Student: The target is TusD, a DsrE-family component of the TusBCD sulfur relay complex from Succinivibrio.

Its sequence: MKVLVIIKSPPASQVVHEIATNTIGQLCSNSDVEISGIFFTDSSVSLSSKGICQISSLCNLQENYLKISKNMSIPLFVCGRAFMEQGLAKENICDGFVLSGNMELSMLICSTDKILEF

The starting nanobody: EVQLLESGGGEVQPGGSLRLSCAASGFTVRLYIMSWYRQAPGKQREWVSHIFPVGSTEYAESVKGRFTISRDNAKNTLYLQMSSLRAEDTAVYYCARSIGTDDPEDSVWGQGTLVTVKP

Where is the site?

Tutor: It spans target helices, strands and loops, including Pro75, Lys90 and Glu104. Numbering is sequential along each chain. All structures and binding changes here are computed from modelled interfaces, not measured.

Student: I'm thinking about R30N, L31F and V54L for the binder. Worth it?

Tutor: Probably not; binding is predicted to fall. In the starting design, our incumbent, CDR1's Arg30 touches target Pro75, and binder Leu31 lies against target Ser73, Ile74 and Pro75. CDR2's Val54 meets target Phe77 and Leu108. Bigger side chains may crowd these patches, but the mutant has no reliable pose to check.

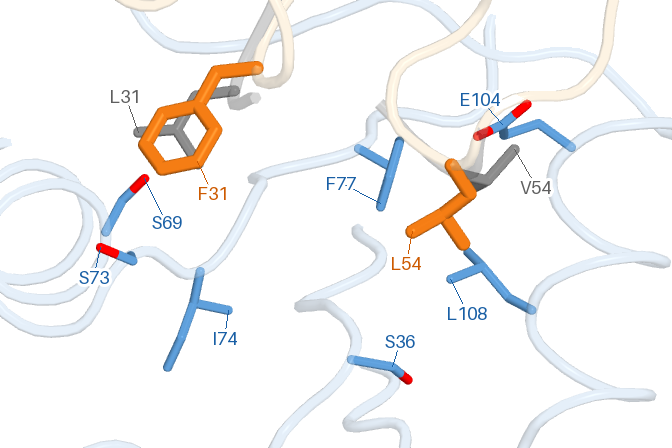
L31F and V54L near target Ile74 and Phe77, with old side chains gray, new ones orange and target residues blue. The close-ups each come from a single predicted structure, whose polar contacts are dashed; the description keeps to bonds found in a majority of the models.

Student: Is S98L tolerated without loss of affinity?

Tutor: No, a large loss is predicted. Ser98 in CDR3 has no steady target contact, and the mutant cannot be placed confidently, so contacts don't explain this.

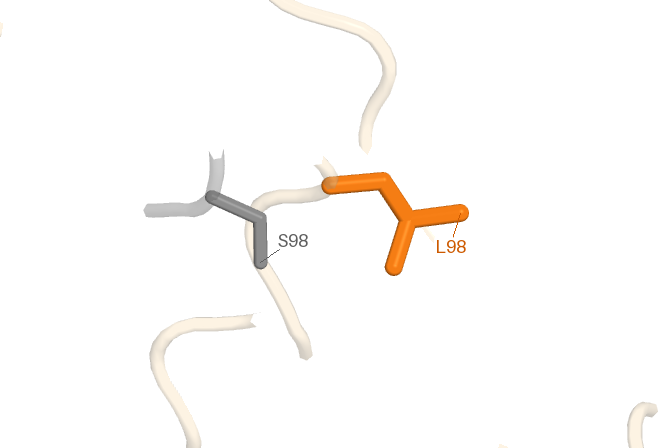
S98L, with no target residue close enough to draw.

Student: Briefly: D102Y and binding?

Tutor: Impairs it, in the prediction. CDR3's Asp102 forms a salt bridge with target Lys90. Tyrosine's placement is uncertain, but being neutral, it cannot supply that charge pairing.

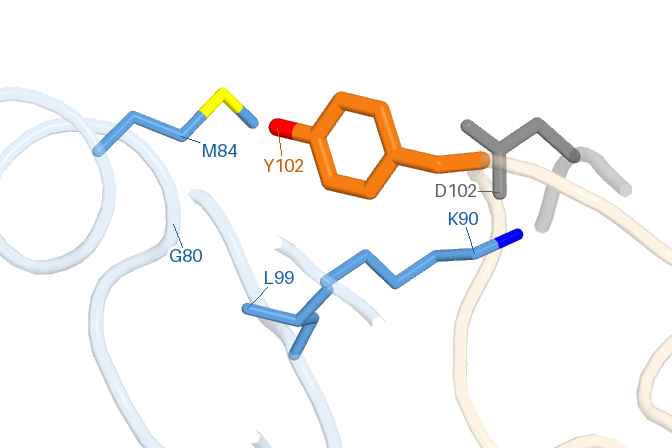
D102Y overlaid on the incumbent's pose, near target Met84 and Lys90.

Student: Would you expect V29F, F52I and D102F to destabilise the complex?

Tutor: Yes, it is predicted to be less stable, with no dependable pose. Binder Val29 has no steady contact, while Phe52 rests against target Glu104. Removing the charge facing target Lys90 may again contribute, though no swap is isolated.

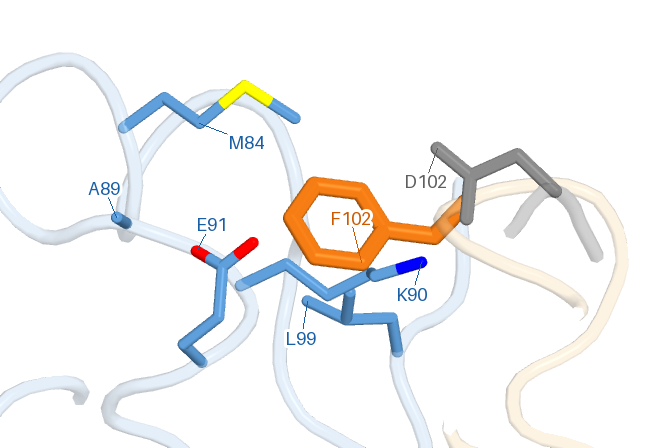
D102F overlaid on the incumbent's pose, near target Lys90 and Glu91.

Student: Judge the R30E, L31T, D102A mutant: does binding drop?

Tutor: Yes, predicted binding drops sharply. The new contacts are uncertain, but the swaps alter both CDR1 residues touching target Pro75 and remove a partner of target Lys90, plausibly weakening two patches at once.

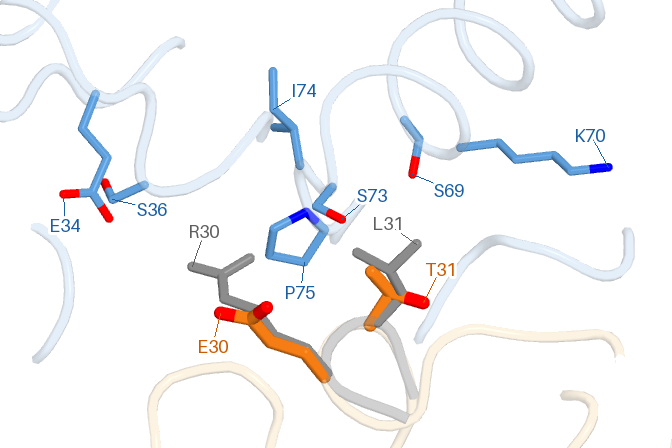
L31T and R30E overlaid on the incumbent's pose, near target Ser73 and Pro75.

Student: Tell me whether R97E gains or loses affinity.

Tutor: It is predicted to lose a great deal. CDR3's Arg97 makes a salt bridge with target Asp95. No clear pose emerges for glutamate, which would presumably turn attraction into repulsion.

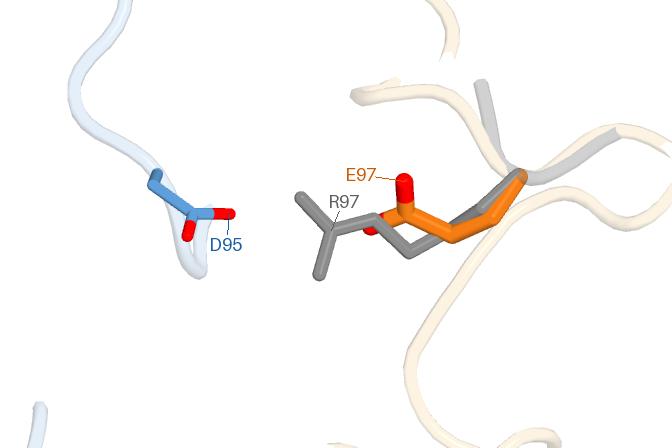
R97E overlaid on the incumbent's pose, beside target Asp95.

Student: Are L31Q, V54L and S56V worth it?

Tutor: Probably not; binding is predicted to fall steeply, and the pose is unresolved. Binder Ser56 normally touches target Met107. Polar glutamine may suit the target's Ile74 patch poorly, or the enlarged CDR2 residues may crowd their neighbours.

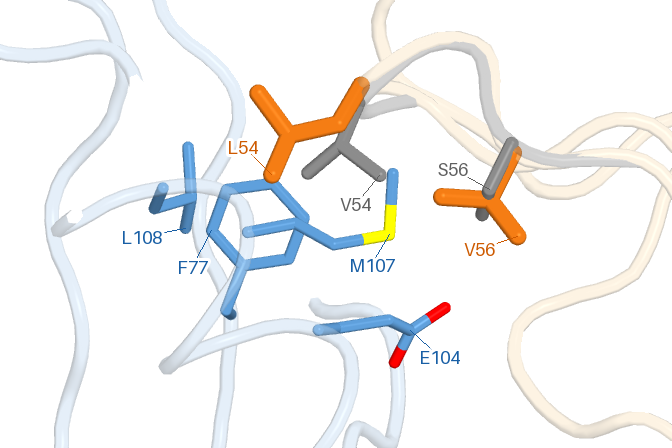
V54L and S56V overlaid on the incumbent's pose, near target Phe77, Met107 and Leu108.

Student: Is P53S tolerated?

Tutor: No, much of the predicted affinity is lost. CDR2's Pro53 nestles against target Pro75 and Phe77. Serine cannot be positioned reliably, but probably sacrifices both nonpolar contact and loop rigidity.

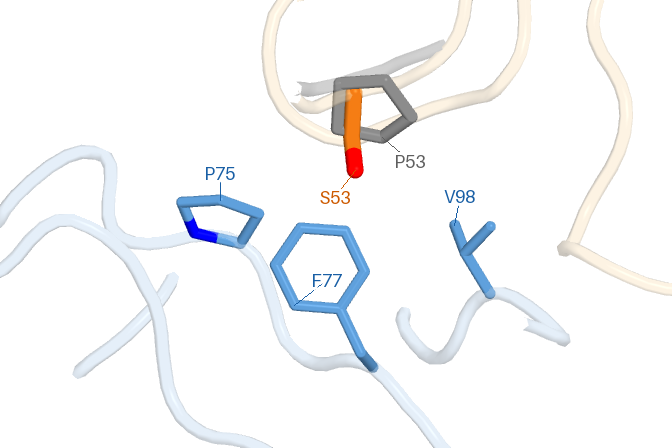
P53S overlaid on the incumbent's pose, near target Pro75 and Phe77.

Student: Briefly: L31T alone?

Tutor: It is expected to impair binding. The pose is uncertain, but shorter, more polar threonine may cover target Ser73, Ile74 and Pro75 less well than leucine.

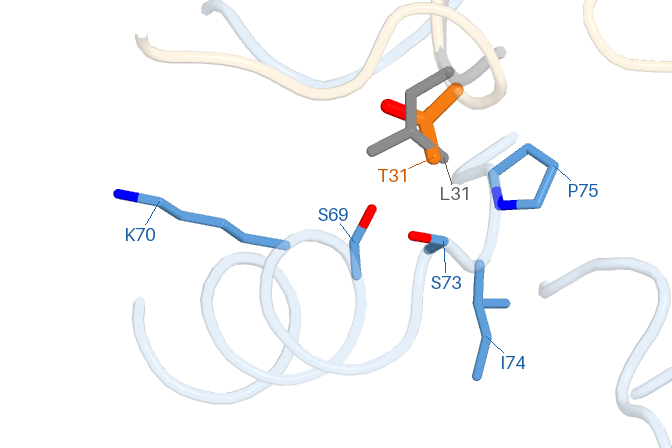
L31T beside target Ser73, Ile74 and Pro75.

Student: Would you expect D106H to destabilise the complex?

Tutor: No, stabilisation is predicted. CDR3's Asp106 touches target Lys90 but sits near the like charge of target Glu91. Histidine instead rests against Glu91, probably relieving that repulsion. This mutant becomes the incumbent.

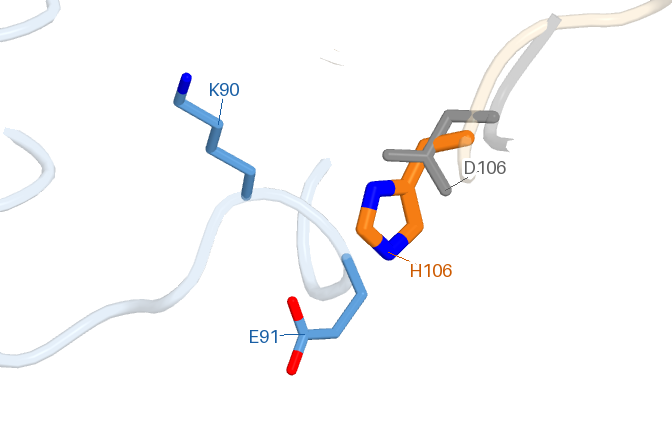
D106H beside target Lys90 and Glu91.

Student: Judge E58M, I99K and H106D together: does binding drop?

Tutor: Yes, modelled binding plunges, with no trustworthy pose. Replacing binder Glu58 removes a like charge near target Glu104, but Asp106 restores one near target Glu91. Binder Ile99 touches target Lys90 and shares a backbone hydrogen bond with target Leu99; a lysine there may be repelled by Lys90.

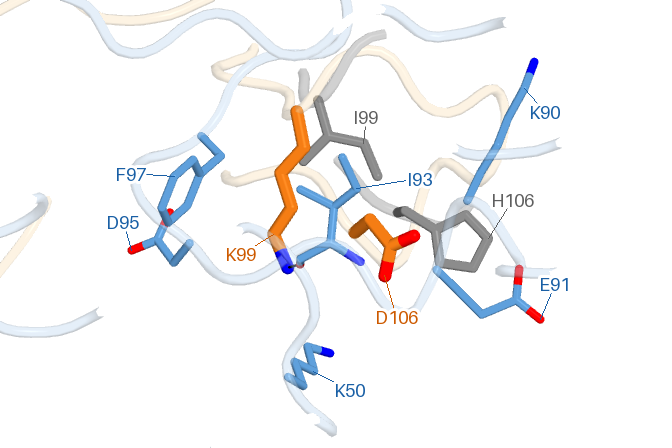
I99K and H106D near target Lys90 and Glu91.

Student: Does S98Q gain or lose affinity?

Tutor: It gains predicted affinity and joins the incumbent. Binder Ser98 only grazes target Val98, and glutamine makes no lasting contact, so the contacts leave this gain unexplained.

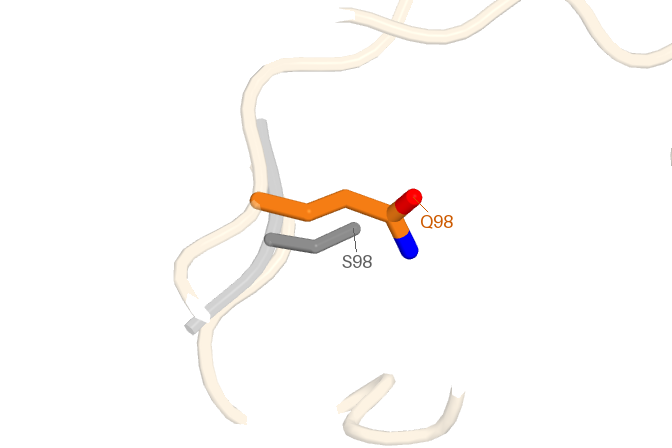
S98Q, with no target residue within drawing range.

Student: I'm thinking about H106W. Worth it?

Tutor: Probably not; a large fall in binding is predicted. In this incumbent, His106 touches target Glu91 and hydrogen-bonds to the backbone of target Glu91 and Ile93. Tryptophan keeps the touch but loses those bonds, suggesting that a bigger ring cannot replace well-placed polar atoms.

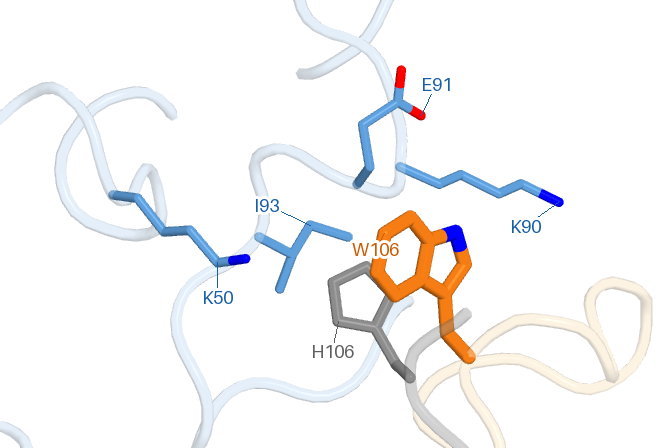
H106W near target Glu91 and Ile93.

Student: Are Y32W, F52N and I99L tolerated together?

Tutor: No, computed affinity falls heavily. Binder Tyr32 hydrogen-bonds to target Asp95 and touches Gly96, binder Phe52 meets target Glu104, and binder Ile99 now leans on target Ile93. Reshaping any of these could hurt, and the mutant's uncertain pose cannot tell us which does.

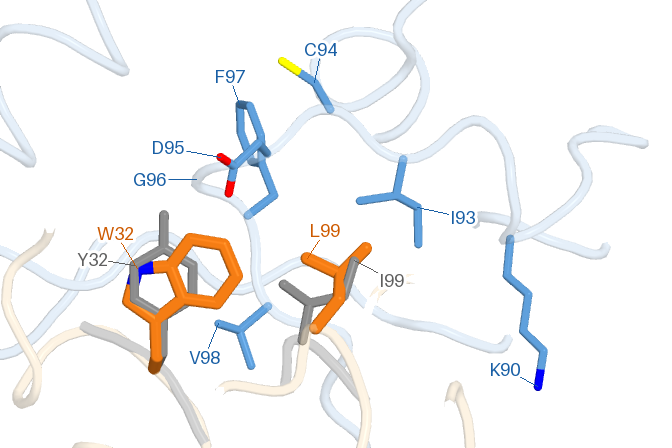
I99L and Y32W overlaid on the incumbent's pose, near target Ile93 and Asp95.

Student: Briefly: Y32N, F52L and T101P?

Tutor: They improve predicted binding, and all three enter the incumbent. Binder Asn32 gives up tyrosine's contacts and just brushes target Val98. Binder Leu52 keeps the contact with target Glu104, which Pro101 now also reaches, whereas threonine had no steady partner.

Elsewhere, binder Ile99 gains packing with target Lys90 and Leu99, and binder Asp103 gains a salt bridge to that lysine. Binder Arg30 loses a hydrogen bond to target Ser73's backbone, and Val54 loses touch with target Met107. Proline may stiffen CDR3 helpfully, but no single swap can take the credit.

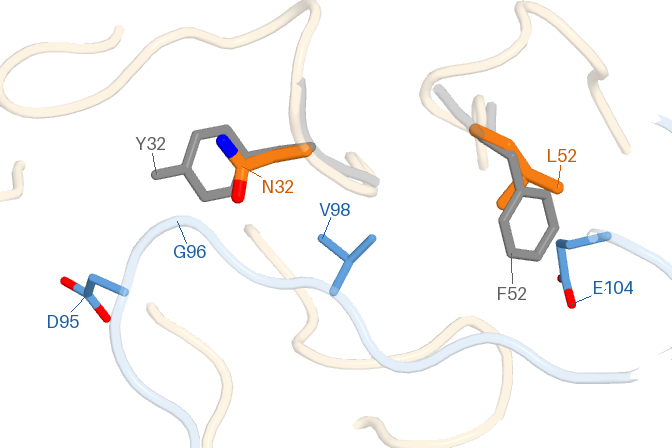
Y32N and F52L near target Asp95, Val98 and Glu104.

Student: Would you expect L31V to destabilise the complex?

Tutor: Yes, severely, by prediction. Valine still touches target Ser73, Ile74 and Pro75, so the contacts alone don't explain it. Perhaps its shorter side chain fits less snugly.

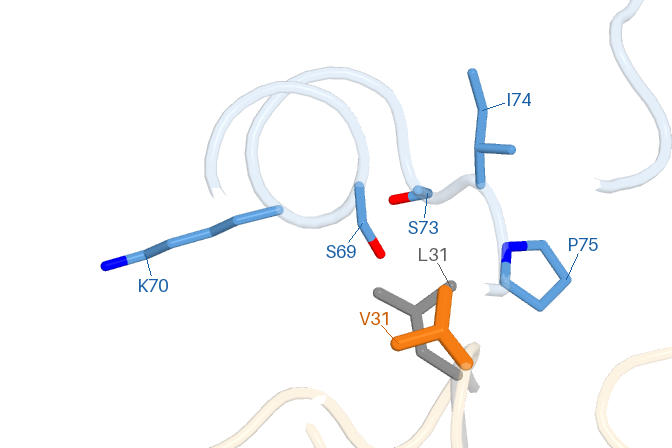
L31V beside target Ser73, Ile74 and Pro75.

Student: Judge L31Y: does binding drop?

Tutor: Yes, a steep drop is predicted, and no convincing pose remains. Tyrosine's rigid ring may be too bulky for the space leucine occupies beside target Ile74.

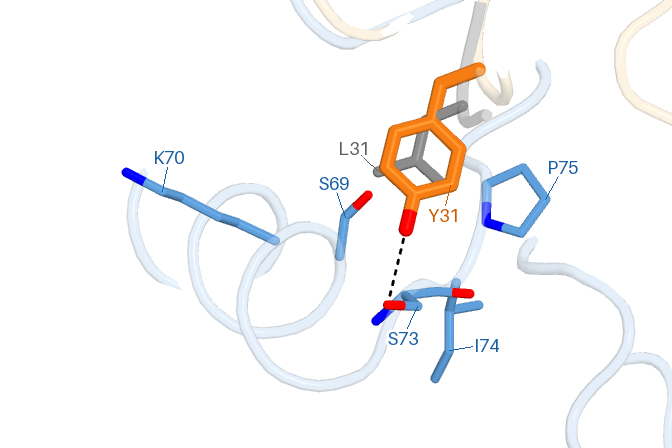
L31Y beside target Ser73, Ile74 and Pro75.

Student: Which design comes out best overall?

Tutor: The one carrying Y32N, F52L, S98Q, T101P and D106H. It is predicted to bind far better than the start, with moderate confidence in its interface.

Its sequence: EVQLLESGGGEVQPGGSLRLSCAASGFTVRLNIMSWYRQAPGKQREWVSHILPVGSTEYAESVKGRFTISRDNAKNTLYLQMSSLRAEDTAVYYCARQIGPDDPEHSVWGQGTLVTVKP

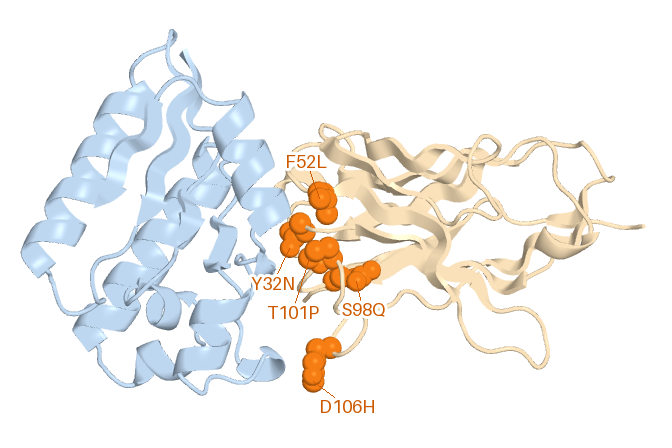
The final complex, target pale blue and binder pale orange, with side chains that differ from the start as orange spheres.

Student: So what does this target want from a binder?

Tutor: The predictions favor closely fitted nonpolar side chains around target Pro75 and Phe77: binder Leu31, Pro53 and, less certainly, Val54. They favor complementary charges, with binder Arg97 facing target Asp95 and an acidic partner for target Lys90, initially Asp102 and finally Asp103. Near target Glu91, histidine at binder position 106 beats aspartate and tryptophan.

Binder Ile99 pairs its backbone with target Leu99, while binder Leu52 and Pro101 cover target Glu104, though these positions change only in combined swaps. Binder position 98 favors glutamine and disfavors leucine, for unclear reasons. The predictions argue against shrinking or enlarging binder Leu31, trading Pro53 for serine, reversing Arg97's charge, or placing an acid beside target Glu91.